Student: The target is an SMI1/KNR4 family protein from Acidobacteriota.

Target sequence: MLSDLLENKMNDGSRHFVDLPEVVFFDELYDHTEELDGAQITEFITDGVVGMWLDFEFHEHEFSVTNQFGDYWFFVKDPECPDEILFEIIEHFRQLLD

Starting antibody Fv: VH: EVKLVESEGGLVQPGSSMKFSCTASGFSVNEYLMAWVRQVPGKGLEWVANIRANSDSTDYLDSLKSRFIISRDNAKNILYLQMSSLKSEDTATYYCARYDLKNKTDYWGQGTTLTVSS VL: DIVMTQSQKFMSTSVGDRVSVTCKASQNIKPFLAWYQQKPGQSPKALIYSATNRYSGVPDRFTGSGSGTDFTLTINNVQSEDLAYFCQQDKSRMGTFGGGTKLEIK

Here is the predicted structure of the unmutated complex.
């Protein structure tokens, strides 16, 4: 279904695996993360205006989301995280696009 | 070391224009979200405007959109706030600010005072 | 608009005390709440994010609590330079601040 996974390894060893359009403000992203069954938000920080960073755990993997260039950028700490788990996240968050 | 230094403030009359600059050192203004915040004497704080990293995307306090413009000069490493049609309610101390969300820190200039008075 | 109310504008205390600064939101903001500190003659500085988490370098004598509409910043071992504290909602774009609480330290 989703053939466009990124495999970009970042300087801290994490994998940038997808960008989704920033069509909602980060409060809706936060709420939608809470609706992902099995996910637990572990960190959320903002600059008080528009910038955000969100960490969550899902299936014992650590994920991060930040907003840049009109997109939400998704990262997984372990670049060897199974693609099946990444696709669950992508399908869940694509619901924000309608 | 990260530093932010606002240009000198001033006393101006209503209807005037003024431009503040914020000179940055120790980082590139293009790499971080930059913002202007103001503090009315004896009252609260409010965000004025921001400009996103690596982009020209900006946001403003709704009441200021038509009169205030945030911009930056990446070559000079300077953030600007252009203010026009100034009113007495614009009297405040103005701060430039930068966040580093990954490292959970914030940096502020020392503040510069604008007084708009007849 | 989300209105942030700090009903206590001034609080008397002494060095070494424990004080609690309160903040009330006009609607449910979940944990989208930050606290800022301002020391005499200085710019504001971020202290707490997401209601309970400390920014880098913030001492553990500062503790944030609450969710929904009622939030508290607890300050243990008050120090002579502890001056003013502001809450801020970051549930909406261009988050709004409370009016602030100043500590009057004896």
């Amino acid at each position: 279904m989703l053939s466009d996974l990124l495999e970009n390894k970042m300087n801290d060893g994490s994998r940038h695996f997808v960008d989704l359009p920033e069509v909602v403000f980060f409060d809706e992203l936060y709420d939608h993360t809470e609706e992902l069954d099995g996910a637990q938000i572990t960190e959320f920080i903002t600059d008080g205006v528009v910038g955000m960073w969100l960490d969550f755990e899902f299936h014992e993997h650590e994920f991060s989301v930040t907003n840049q260039f009109g997109d939400y950028w998704f990262f997984v700490k372990d670049p060897e995280c199974p693609d099946e788990i990444l696709f669950e996240i992508i399908e869940h968050f694509r619901q924000l696009l309608d | 070391e990260v530093k932010l230094v606002e240009s000198e403030g001033g006393l101006v009359q209503p209807g005037s224009s003024m431009k503040f600059s914020c000179t940055a050192s120790g980082f590139s203004v293009n790499e971080y979200l930059m913002a202007w915040v103001r503090q009315v004497p004896g009252k609260g704080l409010e965000w004025v405007a921001n400009i996103r990293a690596n982009s020209d995307s900006t946001d403003y306090l709704d009441s200021l959109k038509s009169r205030f413009i945030i911009s930056r000069d990446n070559a000079k490493n300077i953030l600007y706030l252009q203010m026009s049609s100034l009113k007495s309610e614009d009297t405040a101390t103005y701060y430039c600010a930068r966040y580093d969300l990954k490292n959970k820190t914030d940096y502020w200039g020392q503040g510069t005072t604008l007084t708009v008075s007849s | 608009d989300i209105v942030m109310t700090q009903s206590q504008k001034f609080m008397s205390t002494s060095v070494g005390d424990r004080v609690s600064v309160t903040c009330k939101a006009s609607q449910n903001i979940k944990p989208f709440l930050a606290w800022y500190q301002q020391k005499p003659g200085q710019s504001p500085k971020a202290l707490i994010y997401s209601a309970t988490n400390r920014y880098s370098g913030v001492p553990d004598r500062f503790t944030g609590s609450g969710s929904g509409t009622d939030f508290t910043l607890t300050i243990n071992n008050v120090q002579s330079e502890d001056l003013a504290y502001f809450c801020q909602q970051d549930k909406s774009r261009m988050g709004t601040f409370g009016g602030g609480t100043k500590l009057e330290i004896k």

Tutor: All structures and binding effects here are computed, and none has been tested experimentally.

Student: With each chain numbered sequentially, what does light-chain T52S do?

Tutor: Affinity is expected to stay about the same. Neither side chain at this CDR-L2 position makes steady contact with the target. The starting design remains the template.

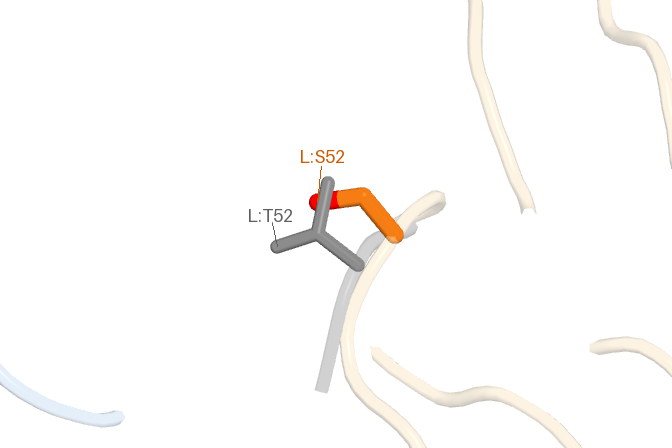
Light-chain T52S has no target residue close enough to draw; close-ups show old side chains in gray, new ones in orange and target residues in blue. The close-ups each come from a single predicted structure, whose polar contacts are dashed; the description keeps to bonds found in a majority of the models.

Student: What about light-chain S50I, in the same loop?

Tutor: It is expected to reduce affinity. Serine hydrogen-bonds to the backbone of target F44, which isoleucine's bulkier, nonpolar side chain cannot do. That may be the cause, though the variant's binding position is uncertain. S50 stays.

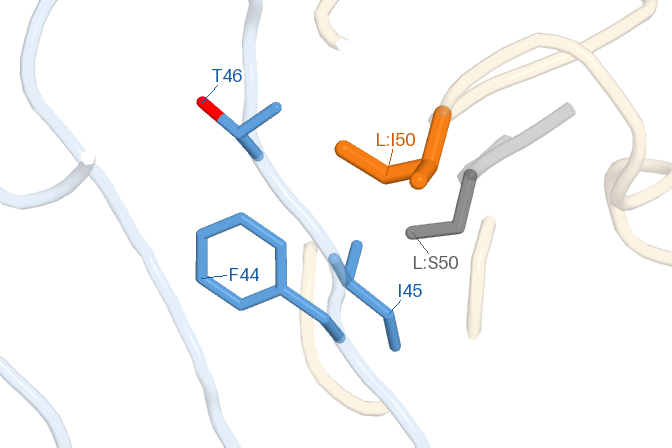
Light-chain S50I with target F44, I45 and T46.

Student: And heavy-chain K102N, in CDR-H3?

Tutor: Little change in affinity is predicted. The salt bridge to target D12 disappears, while other contacts come and go. The bridge seems dispensable, but the template keeps lysine.

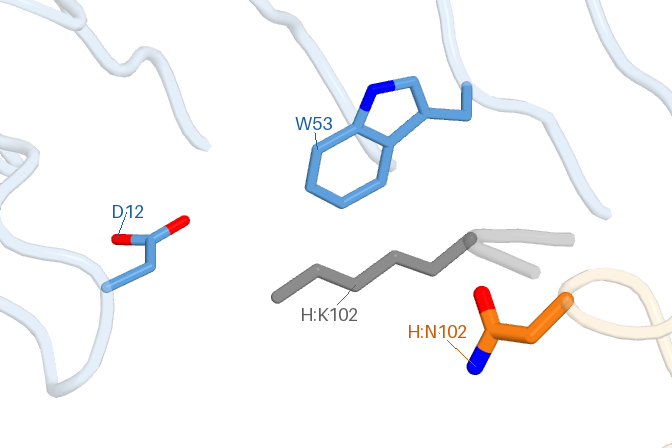
Heavy-chain K102N with target D12 and W53.

Student: How does heavy-chain D59S fare?

Tutor: The model points to reduced affinity, so it is dropped. This CDR-H2 aspartate only grazes target V50, and the variant cannot be placed reliably. The contacts don't explain the loss.

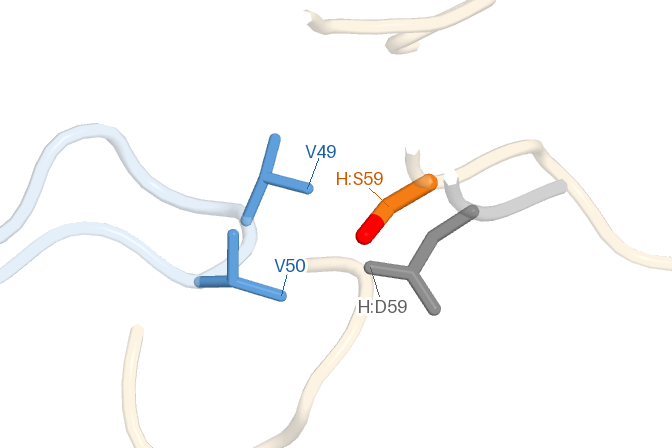
Heavy-chain D59S with target V49 and V50.

Student: What happens with light-chain F32L?

Tutor: Affinity is expected to fall. In CDR-L1, F32 rests against target D27, Y30 and F44. Leucine may cover that partly aromatic patch less well than a flat ring, although no dependable complex emerges to show it. F32 stays.

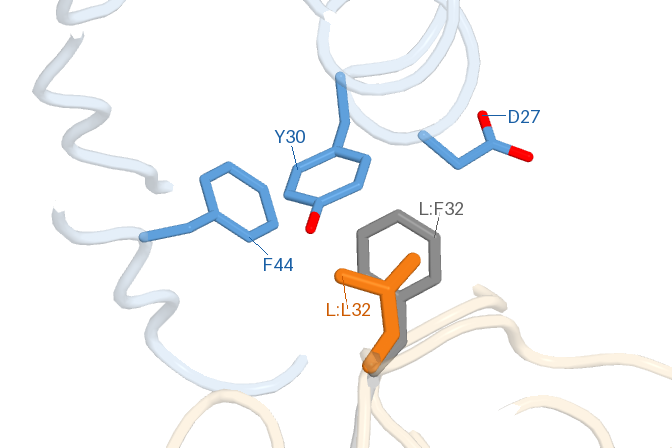
Light-chain F32L with target D27, Y30 and F44.

Student: And heavy-chain L33K + light-chain F32Y?

Tutor: The pair is expected to reduce affinity and is discarded. It puts a charge where leucine meets target D47 and V49, and adds a hydroxyl to the ring at light-chain 32. The binding arrangement is unresolved, and either mutation could be responsible.

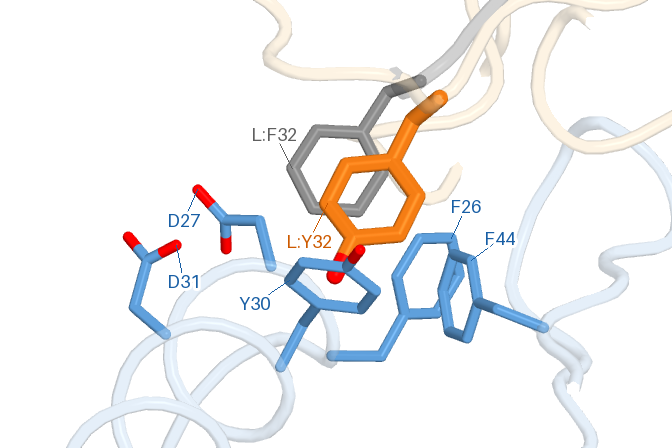
Light-chain F32Y, laid onto the earlier design's pose, with target F26, D27, Y30, D31 and F44.

Student: What does heavy-chain L33H do by itself?

Tutor: It is expected to enhance affinity greatly, and becomes the template. This CDR-H1 position trades contacts with target D47 and V49 for V50 and G51, and hydrogen-bonds to both the backbone and side chain of N67. Histidine probably suits the spot because its ring can pack and make polar bonds at once.

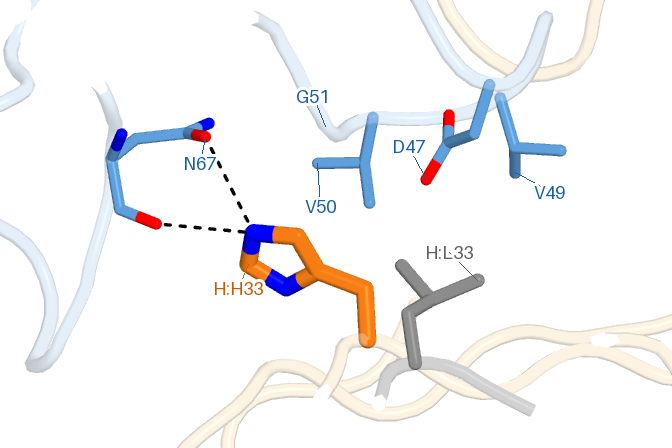
Heavy-chain L33H with target D47, V49, V50, G51 and N67.

Student: What about heavy-chain Y99E, in CDR-H3?

Tutor: A large drop in affinity is predicted, so tyrosine stays. Both residues lie against target D47, but glutamate brings a negative charge to that aspartate, and repulsion is a likely cause. Light-chain Y55 and M94 also lose hydrogen bonds to the target backbone.

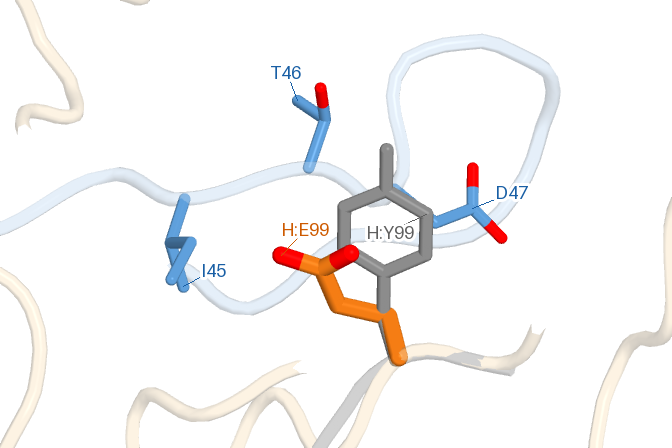
Heavy-chain Y99E with target I45, T46 and D47.

Student: And light-chain Y49H, in the framework?

Tutor: That is expected to reduce affinity. Histidine keeps the hydrogen bond to target E43 and the packing on E43 and I45, but exchanges packing against F44 for a bond to its backbone. Tyrosine's fit seems worth more, and we keep it.

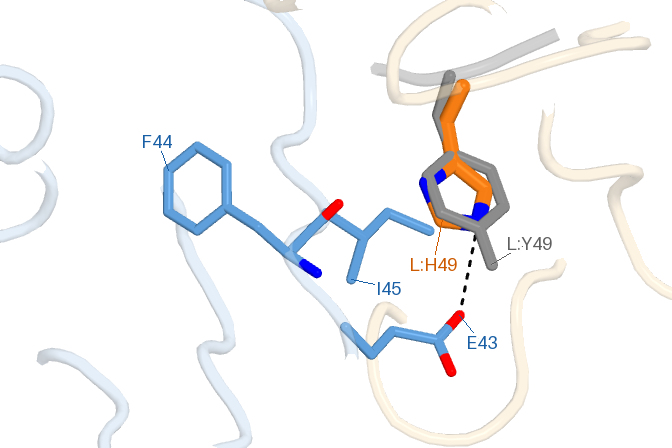
Light-chain Y49H with target E43, F44 and I45.

Student: How about heavy-chain R52D + light-chain S92E?

Tutor: Together they are expected to reduce affinity sharply, and neither is kept. Heavy-chain 52, in CDR-H2, largely loses its contact with target V50, while light-chain 92, in CDR-L3, only brushes F25 either way. Light-chain D90 and M94 lose hydrogen bonds. Added negative charge may be unwelcome on this acidic target, but the two effects cannot be separated.

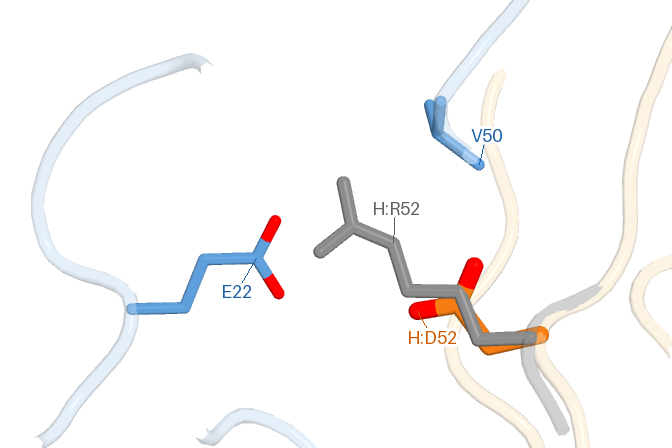
Heavy-chain R52D with target E22 and V50.

Student: What of heavy-chain R52K + light-chain P31I?

Tutor: This step is expected to enhance affinity, and both mutations enter the template. Lysine keeps the V50 contact and forms a salt bridge with target E22, which arginine makes in the starting design but not after L33H. In CDR-L1, isoleucine meets target Y30 as proline does. The bridge may help, but neither mutation can take the credit alone.

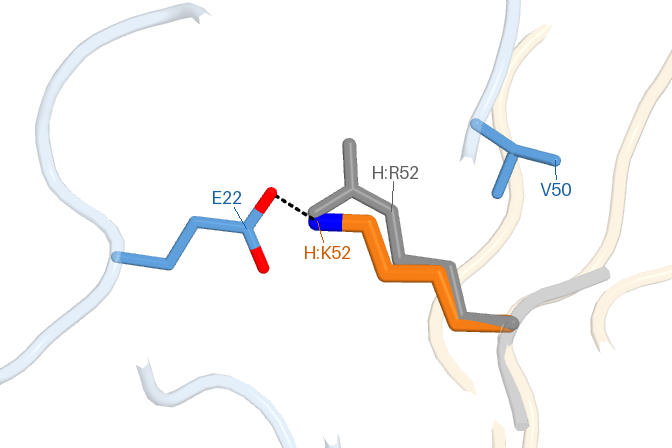
Heavy-chain R52K with target E22 and V50.

Student: And heavy-chain K52R + L101I?

Tutor: Predicted affinity falls steeply, so the template stands. Arginine retains the E22 bridge and V50 contact. In CDR-H3, isoleucine still touches target I45, G51 and M52, but swaps T46 for D47 and W53. Meanwhile heavy-chain H33 loses its hold on N67. Isoleucine's branching near the backbone may shift the fit, though arginine could contribute too.

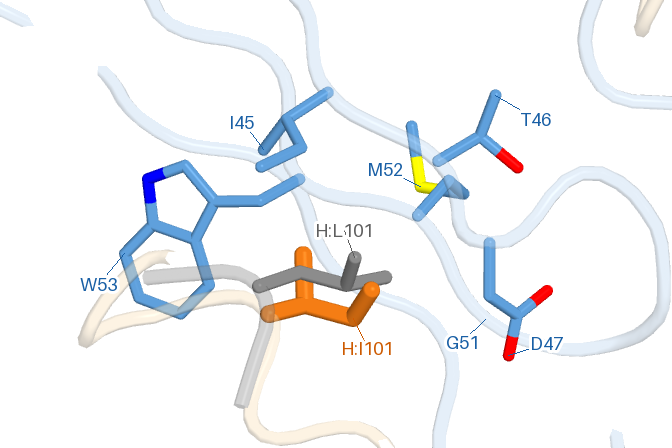
Heavy-chain L101I with target I45, T46, D47, G51, M52 and W53.

Student: What comes of heavy-chain N54I + light-chain Y49W?

Tutor: They are expected to reduce affinity greatly, and both are dropped. In CDR-H2, isoleucine keeps contact with target F69 but loses asparagine's hydrogen bond to Q68. Tryptophan gives up the E43 bond and, like histidine, exchanges F44 packing for a backbone bond. Heavy-chain H33 also loses contacts with G51 and N67. Lost polar bonds plausibly matter, but each mutation's share is unknown.

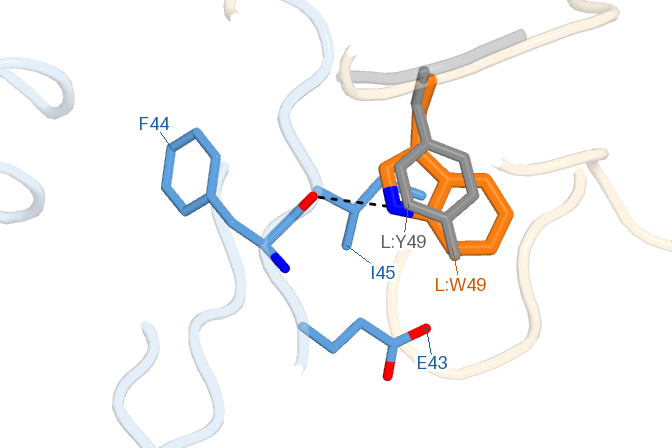
Light-chain Y49W with target E43, F44 and I45.

Student: What does light-chain D90Q do in CDR-L3?

Tutor: Enhanced affinity is expected, and it joins the template. Aspartate only packs against target T46 at this stage. Glutamine keeps that contact, hydrogen-bonds to the T46 backbone and reaches G48. Its longer, neutral side chain can donate hydrogen bonds, and removing a negative charge near D47 may also help.

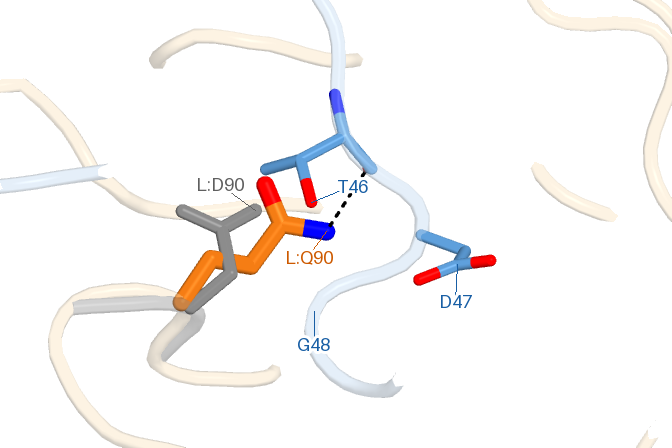
Light-chain D90Q with target T46, D47 and G48.

Student: And light-chain R93S, in the same loop?

Tutor: Affinity is expected to be essentially unchanged. Serine still touches target F25 and adds a hydrogen bond to the V49 backbone, while heavy-chain K104 gains a salt bridge with E43. Extra contacts bring no clear benefit here, so R93 stays.

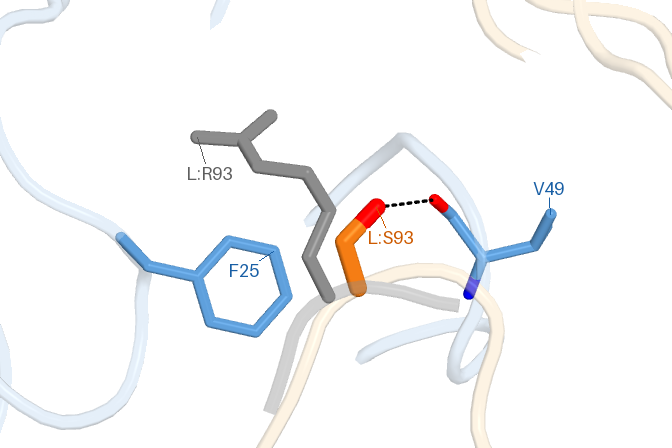
Light-chain R93S with target F25 and V49.

Student: Which design is best overall?

Tutor: It carries heavy-chain L33H + R52K and light-chain P31I + D90Q. Its interface is modeled with confidence, and its predicted affinity is far above the start's.

Final sequence: VH: EVKLVESEGGLVQPGSSMKFSCTASGFSVNEYHMAWVRQVPGKGLEWVANIKANSDSTDYLDSLKSRFIISRDNAKNILYLQMSSLKSEDTATYYCARYDLKNKTDYWGQGTTLTVSS VL: DIVMTQSQKFMSTSVGDRVSVTCKASQNIKIFLAWYQQKPGQSPKALIYSATNRYSGVPDRFTGSGSGTDFTLTINNVQSEDLAYFCQQQKSRMGTFGGGTKLEIK

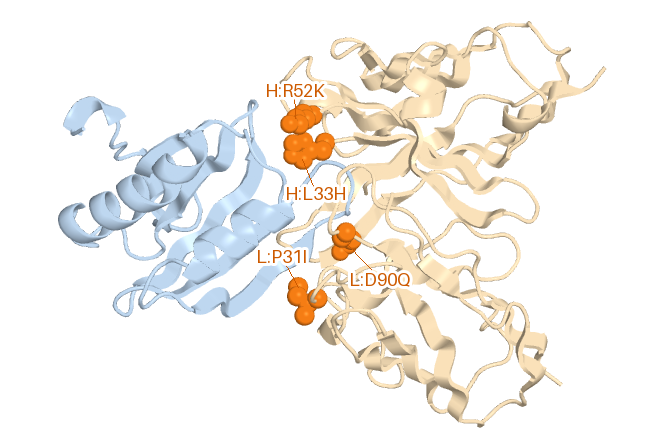
The final complex, with the target pale blue, the binder pale orange and side chains that differ from the start as orange spheres.

Student: So what does this target want from a binder?

Tutor: The predictions favor close packing along target E43 to M52, secured by hydrogen bonds, often to the backbone. On the heavy chain, they favor histidine at 33 to reach N67 and tyrosine at 99 against D47. Lysine at 52 facing E22, asparagine at 54 by Q68 and leucine at 101 belong to the best design, though that evidence comes from paired mutations.

On the light chain, they favor phenylalanine at 32 against Y30 and F44, tyrosine at 49 beside E43, a small polar serine at 50 and neutral glutamine at 90 by T46. Light-chain 52 and 93 and heavy-chain 102 tolerate the substitutions tried.

The predictions argue against adding negative charge near the target's acidic residues, replacing the aromatic side chains at light-chain 32 and 49, or disturbing the contact between heavy-chain H33 and target N67. They also favor keeping heavy-chain D59, despite how little it touches the target.